User: How does this antibody Fv sit on its target, a DUF493 domain-containing protein from Verrucomicrobiota?

Target: MRELNQDELDQLFPAECHFKVICKDREGMEKDLNQSLEDIGLTGIVFQPRGRSAKGTYITFDLSMVVESHERMRAMDEAIRAVEGVRMLL

Starting design: VH: EVQLVESGGGLVQPGGSLKLSCAASGFTFSSYDMNWVRQAPGKGLEWVARIDSKLKDYDTYYADSVKDRFTISRDDSKNTAYLQMNNLKTEDTAVYYCARLTVSFVGDDDYWGQGTLVTVSS VL: QTVVTQEPSLTVSPGGTVTLTCGSSTGAVGDGNVANWVQQKPGQAPRGLIGSTTNRFSGTPARFSGSLLGGKAALTLSGVQPEDEAEYYCLLASVEERVFGGGTKLTVL

Model: All structures and binding changes here are computed predictions, not observations. H: and L: mark the binder's heavy and light chains, target residues have no prefix, and numbering is sequential along each chain.

In CDR-H3, H:Phe105 lies against Phe19, Met73 and Leu89, while H:Val106 rests on a helix. CDR-H2 aspartates pair with Lys24 and Arg87. In CDR-L3, L:Val95 nestles among Ile22, Tyr58, Arg87 and Met88. Each candidate is compared with the reference, the best design so far.

User: L:Val34 in CDR-L1 touches Met88 and Leu90. Is L:V34N a tighter or a looser binder?

Model: Neither; predicted affinity matches the reference. Asparagine keeps Leu90 but loses Met88, which suggests that contact is dispensable, though others also rearrange.

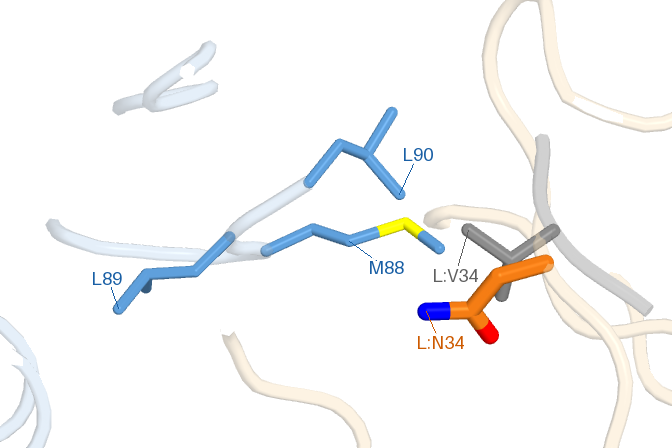
L:V34N beside Met88, Leu89 and Leu90, with the old side chain gray, the new one orange and target residues blue. Throughout, dashed lines are the polar contacts of just the one model drawn; only those that persist from model to model count as bonds in the text.

User: H:Asp52 has no steady contact, and L:Asn33 grazes Met88 and Leu90. With H:D52F/L:N33R, is binding predicted to drop?

Model: No, it's predicted to stay level. Phenylalanine meets Arg87 and H:Lys56 gains hydrogen bonds to the target backbone, while the arginine finds no partner. H:Asp57 loses its Arg87 salt bridge, perhaps cancelling the gains.

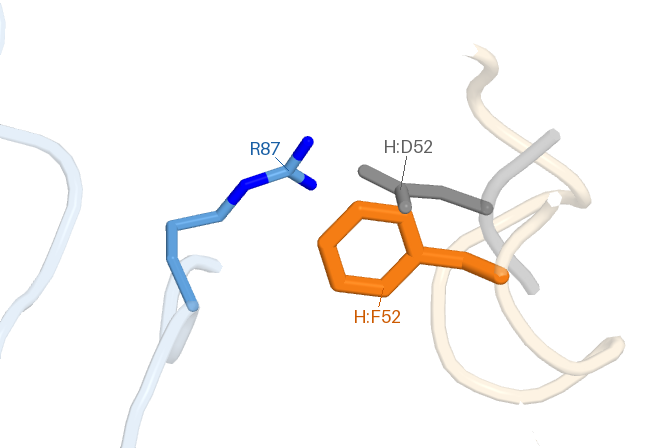
H:D52F with Arg87.

User: H:Asp57 pairs with Lys24 and Arg87, H:Val106 touches Met73, Arg74 and Asp77, H:Gly107 is free, and L:Asn33 skims Met88 and Leu90. Is H:D57W/H:V106M/H:G107T/L:N33M favorable?

Model: No, it's predicted to be unfavorable. H:Met106 adds His70, but tryptophan only brushes Glu84, and the other two make no steady contact. Losing the aspartate's salt bridges is a plausible cost, though no mutation is isolated.

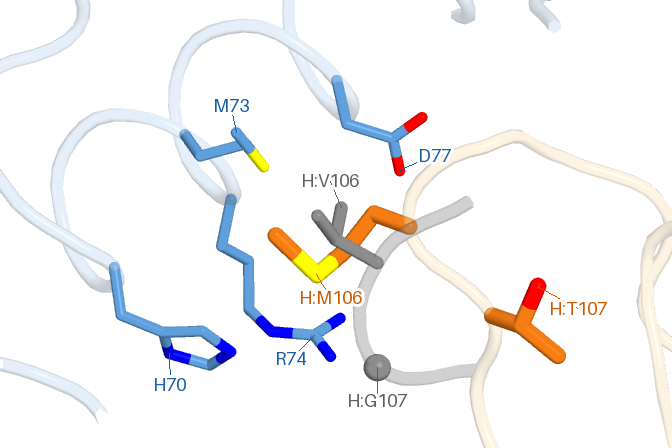
H:V106M/H:G107T with His70, Met73, Arg74 and Asp77.

User: H:Thr102 in CDR-H3 has no lasting target contact. What's the verdict on H:T102F?

Model: Favorable: stronger predicted binding, making this the new reference. The ring reaches Arg81. An aromatic face can lie against arginine's flat guanidinium group or its aliphatic stem, so it probably buries surface that threonine cannot reach.

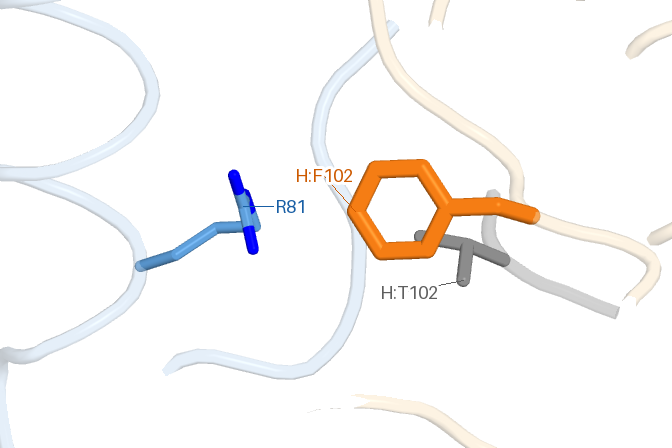
H:T102F with Arg81.

User: H:Val106 still rests on Met73, Arg74 and Asp77. Is H:V106I a poorer binder than the reference?

Model: No, it is modelled as equivalent. Isoleucine picks up His70 and gives up Asp77, apparently an even trade between similar branched side chains.

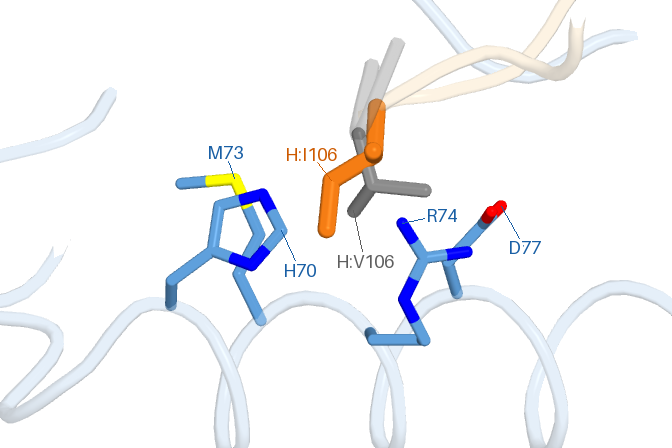
H:V106I with His70, Met73, Arg74 and Asp77.

User: Beside that valine, H:Phe105 now touches Phe19, Asp77, Leu89 and Leu90. L:Gly32 grazes Ile22, Met88 and Leu90, and L:Val95 has its starting contacts. Say we introduce H:F105Y/H:V106R/L:G32W/L:V95I. Gain, loss or no real change?

Model: No real change is predicted. The pose shifts: arginine pairs with Asp77, tryptophan covers Ile22, Arg52, Ser53 and Thr60, and isoleucine keeps the partners of L:Val95. Tyrosine sits on Arg81 and Leu89, away from Phe19, so lost hydrophobic packing may offset the additions.

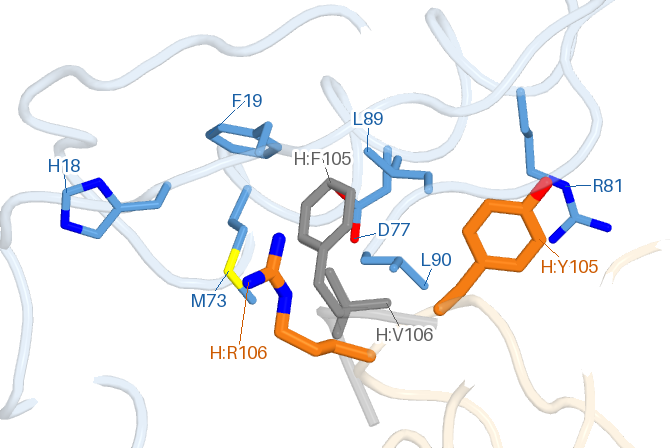
H:F105Y/H:V106R with Phe19, Asp77, Arg81 and Leu89.

User: L:Asn33 only skims Met88 and Leu90. Is L:N33D tighter or looser?

Model: Neither, by prediction. Aspartate skims the same residues, probably too loosely for its charge to matter.

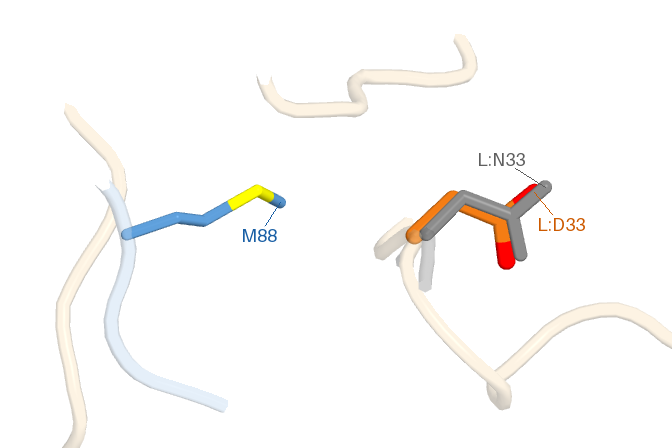
L:N33D with Met88.

User: H:Asp59 now just brushes Arg87. H:Val103 touches Met88, L:Val34 touches Met88 and Leu90, and L:Ser94 grazes Met88. Is binding expected to drop with H:D59G/H:V103I/L:V34I/L:S94T?

Model: Yes, it's predicted to drop. Glycine loses Arg87 while the others keep their partners, so the contacts explain little. Removing a charge near Arg87 or crowding Met88 could contribute.

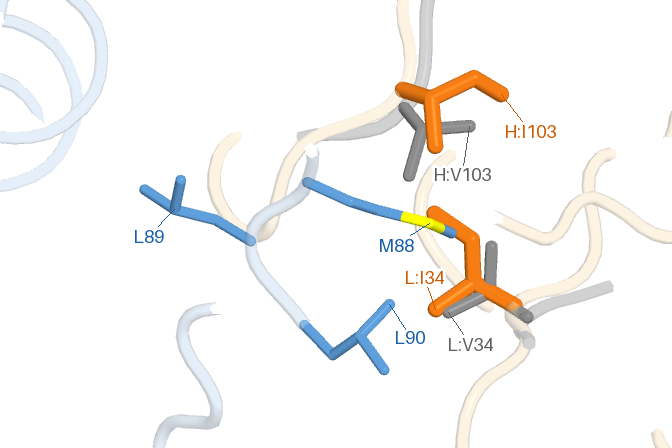
L:V34I/H:V103I with Met88, Leu89 and Leu90.

User: Neither H:Leu101 in CDR-H3 nor L:Arg98 in CDR-L3 steadily touches the target. Is H:L101I/L:R98Y favorable?

Model: Yes, it's predicted to be favorable and becomes the reference. Isoleucine stays off the target and tyrosine only grazes Met88. Elsewhere, H:Tyr61 gains a hydrogen bond to Tyr58, and H:Asp59 takes over Lys24 from H:Asp57. The benefit may be indirect, through loop positioning, and cannot be assigned to either mutation.

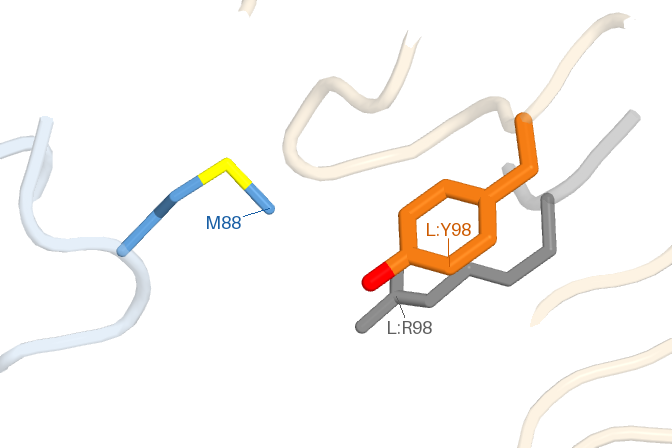
L:R98Y with Met88.

User: H:Leu55 skims Arg81 and Arg87, H:Lys56 lies on Arg87 and hydrogen-bonds to its backbone, H:Val106 touches His70, Met73, Arg74 and Asp77, and L:Ser94 grazes Met88. What's the verdict on H:L55G/H:K56L/H:V106D/L:S94E?

Model: Unfavorable: far weaker predicted binding. H:Asp106 pairs with Arg74 but sits near the like charge of Asp77. Leucine contacts Lys24, Gly85 and Arg87, while glycine and glutamate make only glancing contact. The pose shifts, parting H:Phe105 from Phe19, and H:Asp57 and H:Asp59 from Arg87. New pairings, including H:Asp33 with Arg87, apparently cannot compensate.

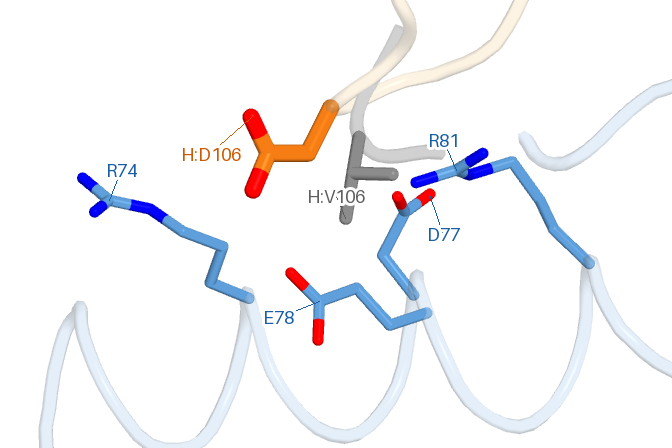
H:V106D with Arg74, Asp77, Glu78 and Arg81, the old binder overlaid on the new pose.

User: H:Leu55 brushes Arg81 and Arg87, and L:Gly32 brushes Ile22 and Leu90. Is H:L55S/L:G32D a poorer binder?

Model: No, it is computed to be equivalent. Both new side chains remain peripheral. The neighboring CDR-L1 backbone gains hydrogen bonds to Lys20, without evident benefit.

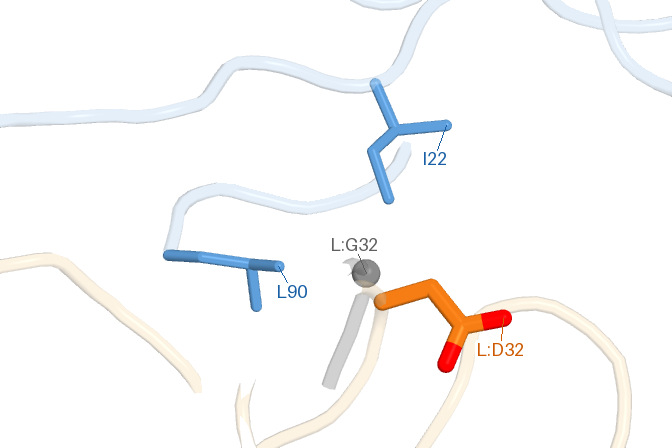
L:G32D with Ile22 and Leu90.

User: Say that same lightly touching glycine becomes proline, L:G32P. Gain, loss or no real change?

Model: No real change in predicted binding. Proline settles against Ile22, perhaps too small an addition to count.

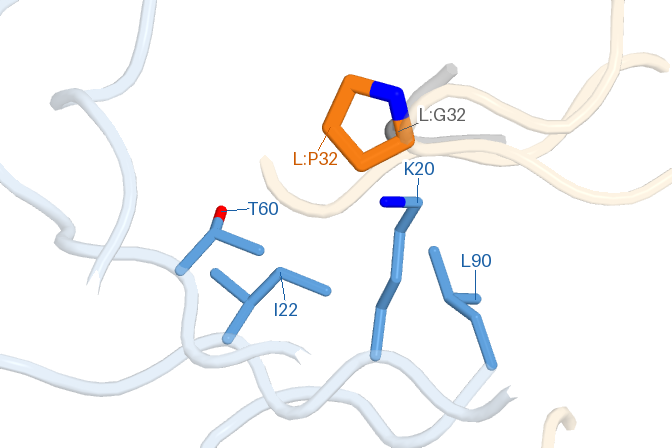
L:G32P with Lys20, Ile22, Thr60 and Leu90.

User: L:Ser58 in CDR-L2 scarcely reaches Glu3. Is L:S58W tighter or looser?

Model: Neither; modelled affinity matches the reference. Tryptophan leans on Arg2, where the target's N-terminus may be too mobile to reward packing.

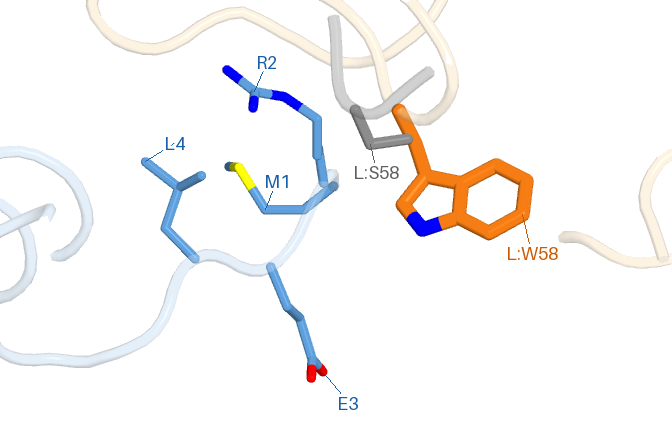
L:S58W with Met1, Arg2, Glu3 and Leu4.

User: H:Val106 lies along the helix, L:Ser58 grazes Glu3, L:Ser94 grazes Met88, and L:Glu96 rests on Tyr58. Is binding predicted to drop with H:V106Y/L:S58Y/L:S94F/L:E96D?

Model: No, it's predicted to hold steady. H:Tyr106 keeps the helix contacts and hydrogen-bonds to His70, L:Tyr58 meets Glu3, and phenylalanine merely skims Met88. The shorter aspartate nearly loses the target's Tyr58, so small gains and losses may balance.

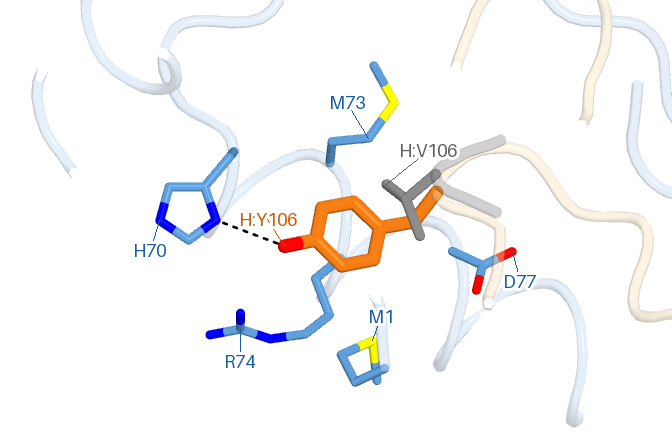
H:V106Y with His70, Met73, Arg74 and Asp77.

User: H:Ser104 brushes Asp77 and Leu89, and L:Ser58 brushes Glu3. L:Val95 sits among Ile22, Tyr58, Arg87 and Met88, with L:Glu96 on Tyr58. Is H:S104R/L:S58N/L:V95L/L:E96F favorable?

Model: No, it's predicted to be strongly unfavorable. Arginine pairs with Asp77, hydrogen-bonds to the His18 and Leu90 backbones and presses on Phe19, and the light-chain replacements keep their partners. Yet H:Phe105 loses Phe19, H:Asp59 loses Lys24, and H:Tyr61 loses its bond to Tyr58. The larger side chains may displace better interactions than they create.

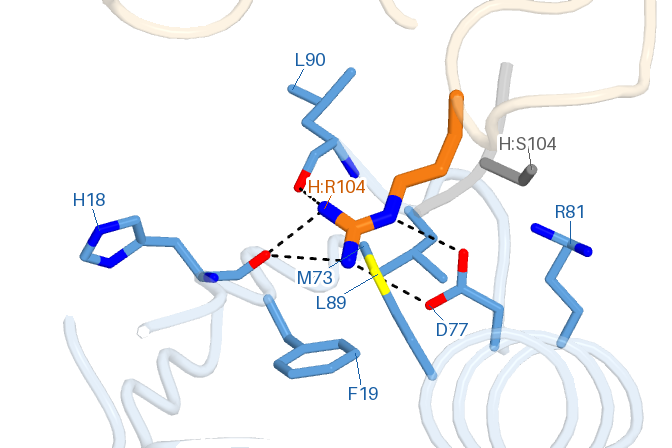
H:S104R with His18, Phe19, Asp77, Leu89 and Leu90.

User: H:Ser31 in CDR-H1 has no steady contact, H:Leu55 skims Arg81 and Arg87, L:Gly32 skims Ile22 and Leu90, and L:Val34 touches Leu90. What's the verdict on H:S31D/H:L55S/L:G32D/L:V34A?

Model: Favorable: stronger predicted binding, and a new reference. None of the new side chains does more than graze the target. H:Val106 gains a backbone hydrogen bond to Asp77, while H:Val103 leaves Met88. Since H:L55S/L:G32D alone is neutral, the gain probably needs H:S31D, L:V34A or both, but the contacts don't settle why.

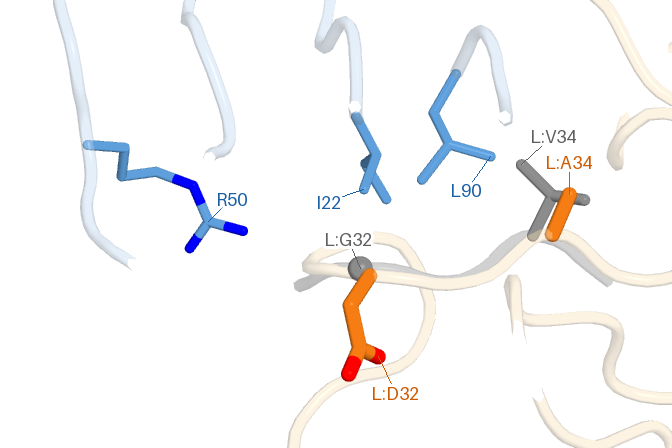
L:G32D/L:V34A with Ile22, Arg50 and Leu90.

User: Which design is best overall?

Model: The one carrying H:T102F, H:L101I/L:R98Y and H:S31D/H:L55S/L:G32D/L:V34A. It is predicted to bind far better than the start, with a confidently modelled interface.

Final design: VH: EVQLVESGGGLVQPGGSLKLSCAASGFTFSDYDMNWVRQAPGKGLEWVARIDSKSKDYDTYYADSVKDRFTISRDDSKNTAYLQMNNLKTEDTAVYYCARIFVSFVGDDDYWGQGTLVTVSS VL: QTVVTQEPSLTVSPGGTVTLTCGSSTGAVGDDNAANWVQQKPGQAPRGLIGSTTNRFSGTPARFSGSLLGGKAALTLSGVQPEDEAEYYCLLASVEEYVFGGGTKLTVL

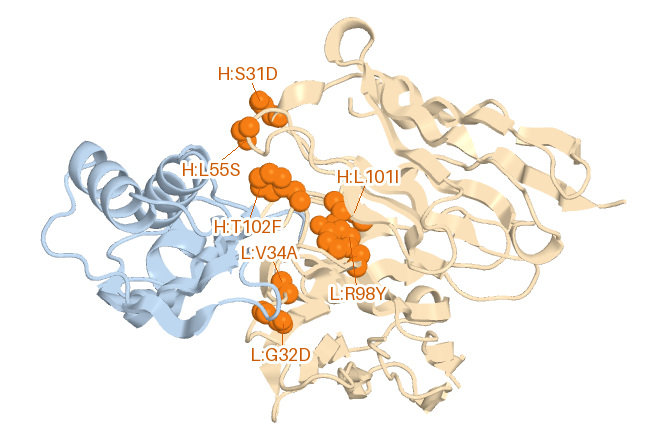
The final complex, with the target pale blue, the binder pale orange and side chains that differ from the start as orange spheres.

User: What does this target want from a binder?

Model: The predictions favor a hydrophobic CDR-H3. H:Phe105 fills the patch formed by Phe19, Val21, Met73, Ile80, Leu89 and Leu90, and an aromatic at H:102 covers Arg81, the only gain traced to a single mutation. Valine suffices at H:106, which also tolerates larger residues.

Around that core, they favor acidic H:Asp57 and H:Asp59 facing Arg87 and Lys24, with H:Lys56 lying along Arg87. A branched hydrophobic residue at L:95 suits Ile22 and Met88, while H:Tyr61 and L:Glu96 hydrogen-bond to Tyr58 and the small H:Ser104 to Asp77.

They disfavor combinations that strip the CDR-H2 acids, put aspartate at H:106 beside Asp77, or enlarge H:104 together with CDR-L3, although none of those effects is isolated. Extra contacts at the rim or the target's N-terminus bring little predicted benefit, so additions look most promising when they leave the core intact.